# Mutating a minibinder against a Rhodococcus STAS domain

The target is a STAS domain-containing protein from Rhodococcus.

Target sequence: MACSGTEFGTTYKPRVTLAAVGSAPTRCASAEFTSERLGSGVMLVGVRGEIDLFSAPGFRDYVCTRISPEGQFILDMSKVDFIGIAGLSVLDTVHATNVRDGRTWAMICGRPVYRLLRAAGQESSYPCFASVDSALGAWHGRTA

Starting binder: MSLEELVESLEDAIQEALDKGIESLEELRAYLKKAKEENPEFAELIEYFQETLDRYIRKMKERERARQ

The predicted pose of the binder on its target:
């Protein structure tokens, strides 16, 4: 039997450079979700469209199943067109989960998400970065 | 009232209004007005949510029509 390198029968994390393979969108109502594992082991989840009462259950499920115990997590919401109060509740869940587990994570926000966070007085409560590259840079600089 | 309690209360109110229909949406408007008066530190959030209510109403009506 030609098994290259595994008898554990558990998760494998192949070394994958930044590539678009396997990033097919998942749609829920007016929202689309993507995910990819970056070469550093970081899980990158992208969100676009509208996060409201109708899409928030899908948003919660998609993101929360990608906050695995494996590696760090980036939530890119820079292409979200609208986010309502139901979205804030999901963000609170994501934040609490990562804090409880001691996991480093980052958010990439766009204007609609910033507007919601400002309205809630929570602009400083989340690990916001200007871009994915900025978040990765901050984490890689830590290792040196 | 904490932010978490306010968010949960607003989410519950929307779910009830969607289950009960248009008259309940008008009652939700009155509820939001009271919530804003009782929680002035969250006034901007509640105003944001009032704007959001129109979007929920529109989407609810679109989904109801699509179902026939």
């Amino acid at each position: 039997m030609a098994c290259s390198g595994t008898e554990f029968g558990t998760t494998y994390k192949p070394r994958v450079t930044l590539a678009a393979v396997g990033s097919a969108p998942t749609r829920c109502a007016s929202a689309e979700f993507t995910s990819e594992r970056l070469g550093s082991g970081v899980m990158l989840v992208g969100v676009r469209g509208e996060i409201d009462l109708f899409s928030a259950p899908g948003f919660r499920d998609y993101v929360c199943t990608r906050i695995s115990p494996e590696g760090q997590f980036i939530l890119d919401m820079s292409k979200v067109d609208f986010i309502g109060i139901a979205g804030l509740s999901v963000l609170d869940t994501v934040h609490a989960t990562n804090v409880r587990d001691g996991r480093t994570w980052a958010m990439i926000c766009g204007r609609p998400v910033y507007r919601l966070l400002r309205a809630a007085g929570q602009e400083s409560s989340y690990p916001c970065f200007a871009s994915v590259d900025s978040a990765l840079g901050a984490w890689h600089g830590r290792t040196a | 009232m904490s932010l978490e309690e306010l968010v949960e209360s607003l989410e519950d109110a929307i779910q009830e209004a969607l289950d009960k229909g248009i008259e309940s949406l008008e009652e939700l408007r009155a509820y939001l007005k009271k919530a804003k008066e009782e929680n002035p530190e969250f006034a901007e959030l509640i105003e944001y949510f009032q704007e959001t209510l129109d979007r929920y109403i529109r989407k609810m009506k679109e989904r109801e029509r699509a179902r026939q």

All structures and binding effects described here are computed, and none has been measured.

## Round 1: Y48→A

Y48→A, in the binder's third helix, is predicted to weaken binding. Neither version can be placed reliably on the target, so the comparison is uncertain and no contact explains it. The starting design remains the reference.

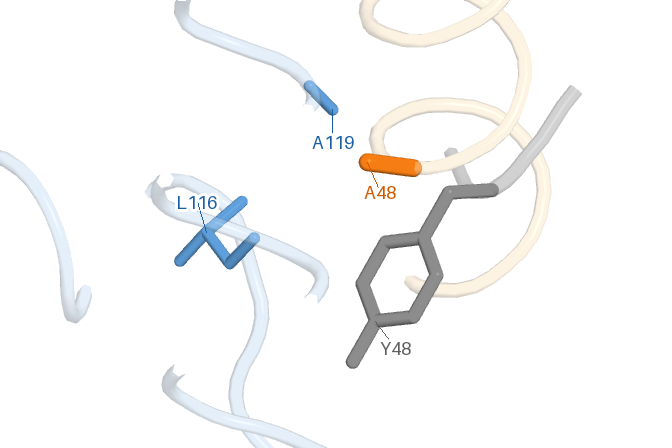
Y48→A near target L116 and A119, with the old binder overlaid on the new pose, the old side chain gray, the new one orange and target residues blue. The close-ups each come from a single predicted structure, whose polar contacts are dashed; a bond that most other predictions lack is treated as absent in the text.

## Round 2: T52→E

With T52→E, also in helix 3, the design is predicted to bind far better. The threonine version had no dependable pose. Now the binder's E52 lies against target F82 and G84 and hydrogen-bonds to the backbone of target I85.

Target I85 begins a helix, where backbone NH groups often lack partners. Glutamate probably supplies an acceptor with enough reach to use this site. The mutant becomes the reference.

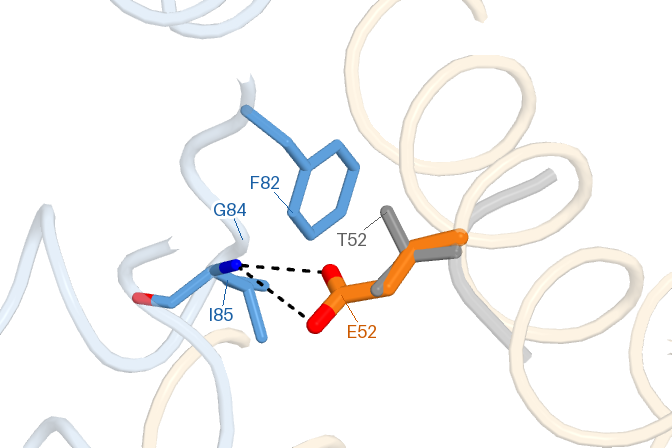
T52→E with target F82, G84 and I85.

## Round 3: L3→I

L3→I, in helix 1, is predicted to bind worse. Leucine touches target Q122, whereas isoleucine meets target A120. Binder V7 gains contact with target L88, and binder E4 moves away from the like-charged target D92, yet these apparent benefits do not rescue the design. Leucine's shape may suit this spot better, and it stays.

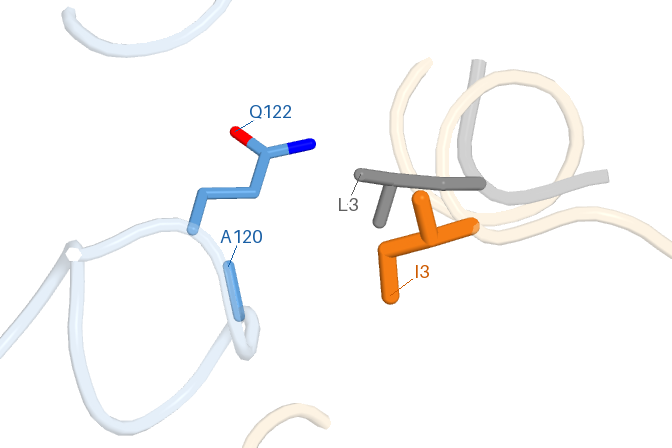
L3→I with target A120 and Q122.

## Round 4: F49→A

Trimming a helix 3 side chain with F49→A is predicted to strengthen binding. Alanine still touches target I85, as phenylalanine did, and binder E11 now reaches I85 too. The ring may have crowded this hydrophobic residue, while a methyl group lets the binder settle around it. The new reference carries both T52→E and F49→A.

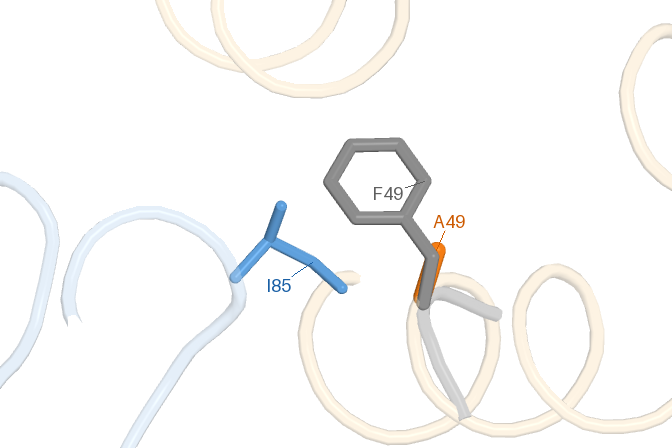
F49→A with target I85.

## Round 5: Y56→V

Y56→V, further along helix 3, is predicted to weaken binding greatly. The tyrosine rests on target loop residues D52, L53 and F54 and hydrogen-bonds to the L53 backbone. Valine keeps only the F54 contact, and binder L45 also loses its backbone hydrogen bond to target A119. A short, nonpolar side chain apparently cannot span and anchor this loop, so Y56 is retained.

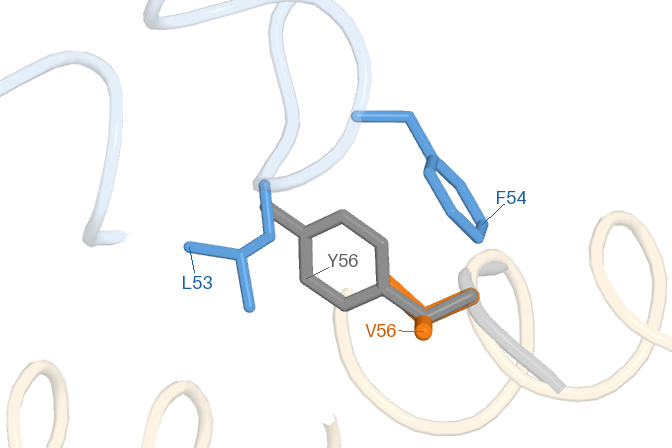
Y56→V with target L53 and F54, the old binder overlaid on the new pose.

## Round 6: Y48→A

Made on the current reference, Y48→A is predicted to bind far worse. This time there is a pose to interpret. The helix 3 tyrosine lies against target R115, L116 and A119 and hydrogen-bonds to the backbone of target I83. Alanine only grazes L116, the binder shifts, and its L18 leaves target F54.

Y48 seems to fix the binder's position by bridging a target helix and loop. It stays.

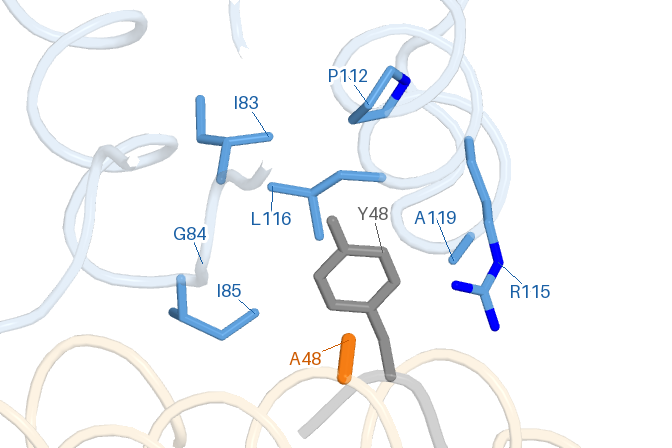
Y48→A with target I83, G84, I85, P112, R115, L116 and A119.

## Round 7: L3→P

Binding is predicted to weaken with L3→P, near the start of helix 1. Proline has no lasting contact with the target, and binder E11 and A49 both lose target I85. As with isoleucine, the contact with target Q122 disappears, which suggests that leucine's reach matters here. The reference is unchanged.

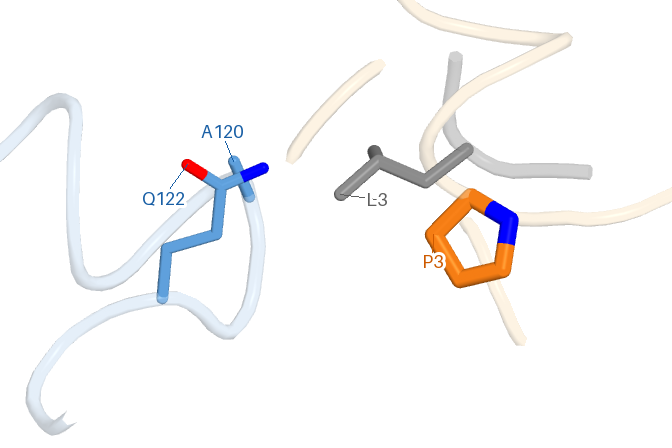
L3→P with target A120 and Q122.

## Round 8: E11→L

E11→L, in helix 1, leaves predicted binding about the same. Both side chains touch target I85 and A86, but leucine cannot make glutamate's hydrogen bond to target S89. That bond appears dispensable, or perhaps the added hydrophobic surface offsets its loss. The mutation is not adopted.

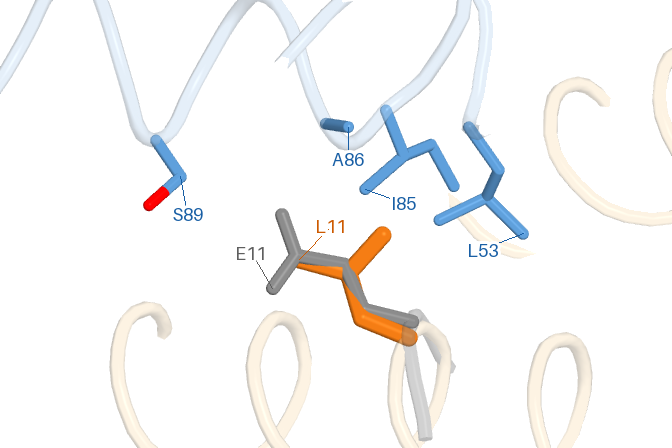
E11→L with target L53, I85, A86 and S89.

## Round 9: E44→D

The helix 3 mutation E44→D is predicted to make little difference to binding. Aspartate keeps the negative charge and, despite being one carbon shorter, still touches target A119. The extra length seems unnecessary, and the reference keeps E44.

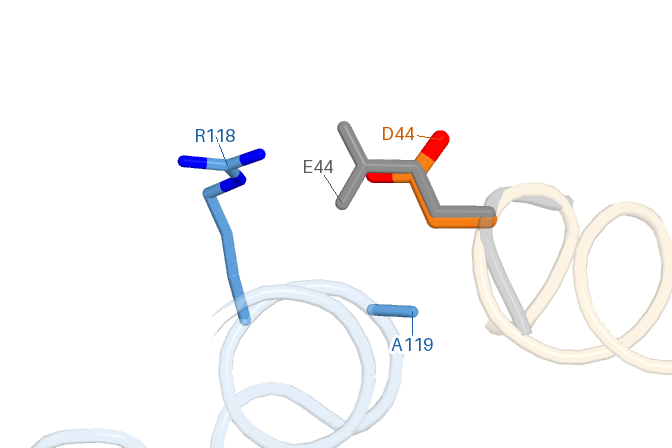
E44→D with target R118 and A119.

## Round 10: E44→F

For E44→F, at the same position, the prediction is much weaker binding. Phenylalanine also touches target A119, but the pose moves, and binder E11 loses both its contact with target A86 and its hydrogen bond to target S89.

Since aspartate is tolerated, the cause may be the ring's bulk or the loss of negative charge near target R118. This mutation cannot separate the two, and it is discarded.

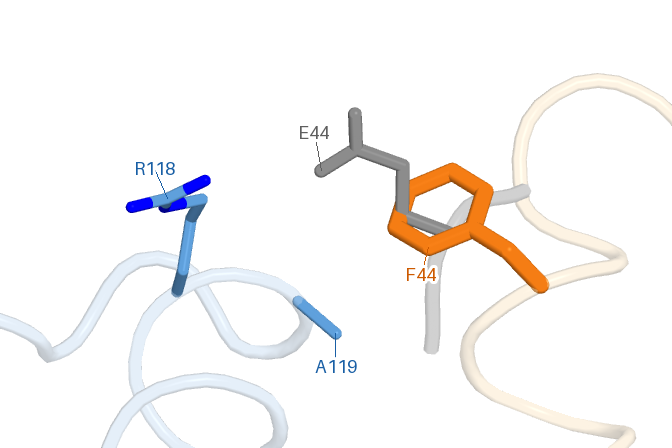
E44→F with target R118 and A119.

## Round 11: R55→H

With R55→H in helix 3, the design is predicted to bind about as well as the reference. Arginine forms a salt bridge with target E50 and rests on target F82. Histidine keeps F82 but gives up the salt bridge, instead touching and hydrogen-bonding to target D52. These acidic loop residues seem to offer alternative polar partners. R55 remains.

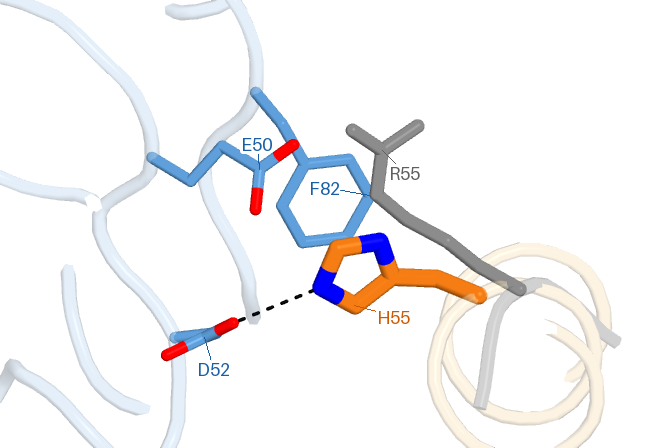
R55→H with target E50, D52 and F82.

## Round 12: L18→V

No clear change in binding is predicted for L18→V, in helix 1. Valine preserves leucine's contacts with target L53 and F54, although binder I14 loses L53. This hydrophobic patch evidently accepts a smaller aliphatic partner, but with no gain, L18 stays.

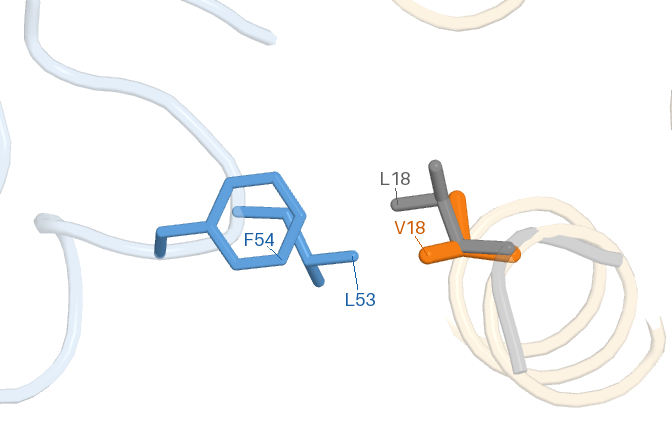
L18→V with target L53 and F54.

## Round 13: R29→K

R29→K, in helix 2, is predicted to be roughly neutral for binding. Neither residue contacts the target consistently, and both are positively charged, so the swap says little about the interface. It is not carried forward.

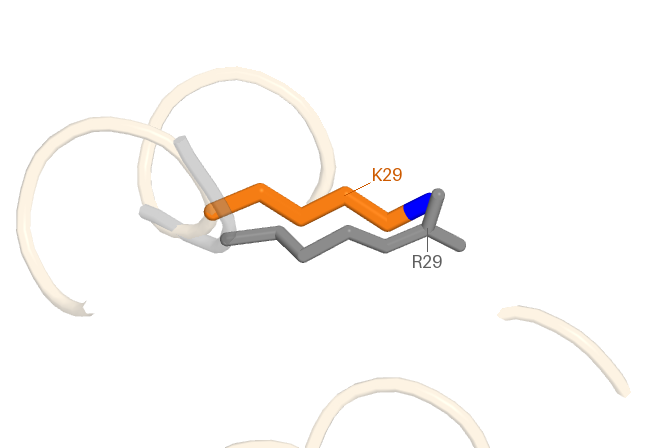
R29→K, with no target residue near enough to draw.

## Round 14: V7→A

Shortening a helix 1 side chain with V7→A has little predicted effect on binding. Valine sits against target I85, whereas alanine just brushes target I85 and L88. Binder E11 loses its bond to target S89, while salt bridges appear from binder E44 to target R118 and from binder K59 to target D52. These changes may balance out. V7 is kept.

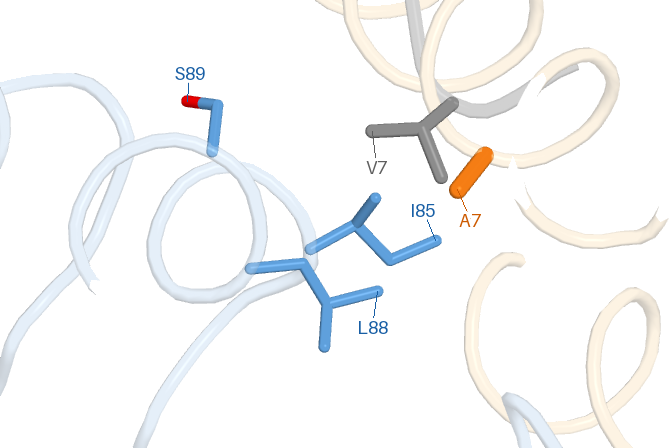
V7→A with target I85, L88 and S89.

## Round 15: E11→D

E11→D is predicted to leave binding essentially unchanged. In helix 1, aspartate retains the contacts with target I85 and A86 and the hydrogen bond to target S89, and it adds a bond to the A86 backbone. Binder A49 loses I85.

Together with the leucine result, this suggests that hydrogen bonding at position 11 is not decisive. The reference keeps glutamate.

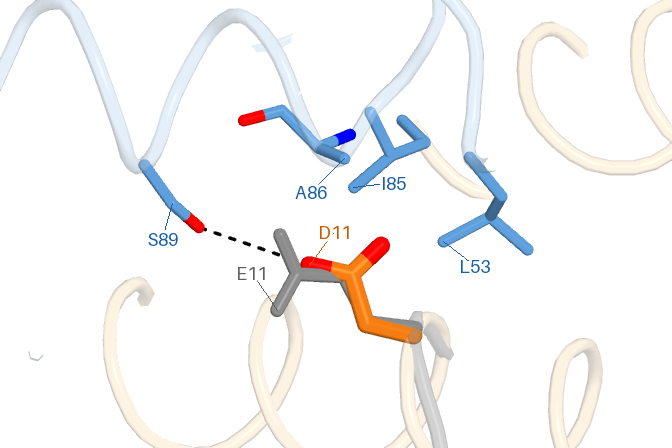
E11→D with target L53, I85, A86 and S89.

## Round 16: Y56→A

The Y56→A mutant is predicted to bind much worse. Like valine at this helix 3 position, alanine touches only target F54, giving up target D52 and L53 and the backbone hydrogen bond. Binder L45 and Y48 also lose their bonds to the target backbone.

Both replacements suggest that Y56 steadies the wider interface, although neither separates the ring's contribution from the hydroxyl's. The tyrosine stays.

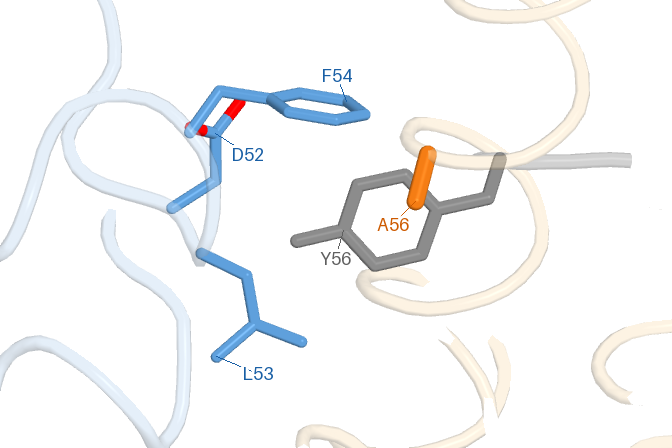
Y56→A with target D52, L53 and F54.

## Round 17: K59→L

Predicted binding holds about steady with K59→L, late in helix 3. Lysine's salt bridge to target E50 disappears, and leucine finds no regular partner. Binder R55 gains a salt bridge to target D52, which may compensate, or the lysine's bridge may simply contribute little. The mutation is set aside.

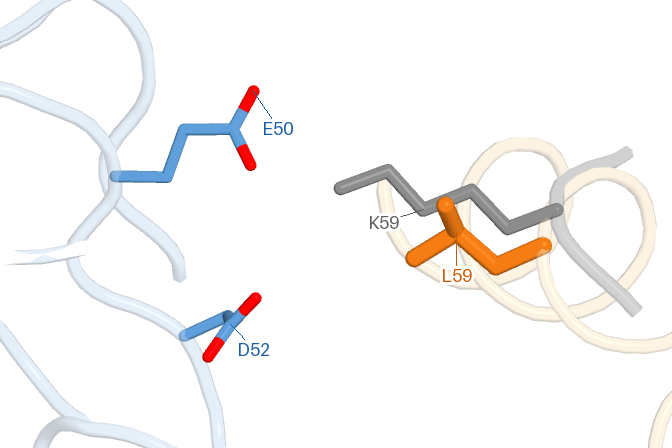
K59→L with target E50 and D52.

## Round 18: E52→I

E52→I, in the binder's helix 3, is predicted to weaken binding sharply. Isoleucine still touches target F82 and G84 and also packs against target I85, but it cannot hydrogen-bond to the I85 backbone. Binder L45 loses its packing on target A119, and binder A49 loses I85.

Both threonine and isoleucine are branched near the backbone and lack a carboxylate. Their results suggest that filling this site is not enough without a well-placed acceptor. E52 is retained.

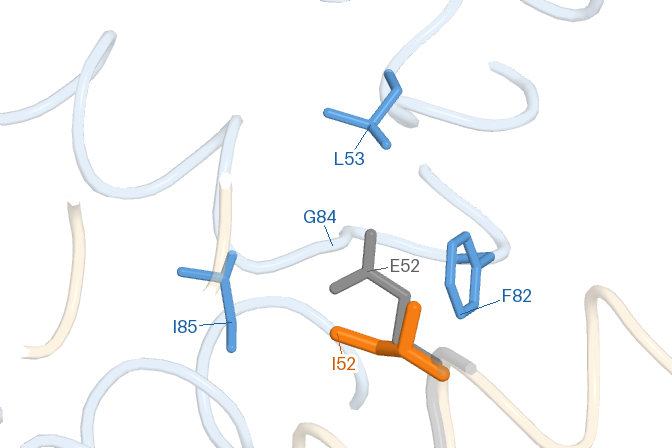
E52→I with target L53, F82, G84 and I85.

## Round 19: K59→E

Reversing a helix 3 charge with K59→E is predicted to have little effect on binding. The salt bridge with target E50 gives way to like charges lying close together. As leucine is also tolerated, this pairing probably matters little, perhaps because water screens it. The reference keeps K59.

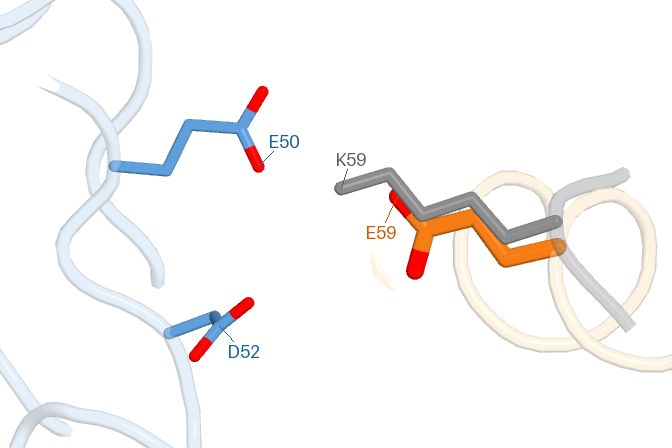
K59→E with target E50 and D52.

## What the predictions favor

The best design is the one from round 4, carrying T52→E and F49→A. It has a confidently modelled interface and is predicted to bind far better than the starting binder.

Final binder: MSLEELVESLEDAIQEALDKGIESLEELRAYLKKAKEENPEFAELIEYAQEELDRYIRKMKERERARQ

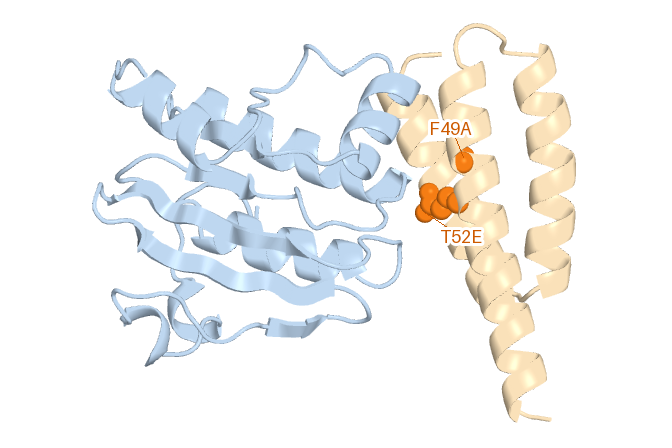
The final complex, with the target pale blue, the binder pale orange and the side chains that differ from the start as orange spheres.

The predictions favor a binder whose third helix places hydrogen-bonding side chains against the target's backbone. Binder E52 reaches target I85, Y48 reaches target I83, and Y56 reaches target L53, with both tyrosines also covering neighboring target residues. Small alanine is preferred to phenylalanine at binder position 49, beside target I85, and leucine is preferred at position 3, beside target Q122. Binder L45 and E51 also meet the target, at A119 and R115 among other residues, but their importance is untested.

Binder positions 7, 11, 18, 55 and 59 tolerate the replacements tried, and position 44 accepts either acidic residue. Individual salt bridges to target E50 appear optional. The changes to avoid, by these predictions, are small side chains at binder positions 48 and 56, threonine or isoleucine at 52, phenylalanine at 44 or 49, and isoleucine or proline at 3.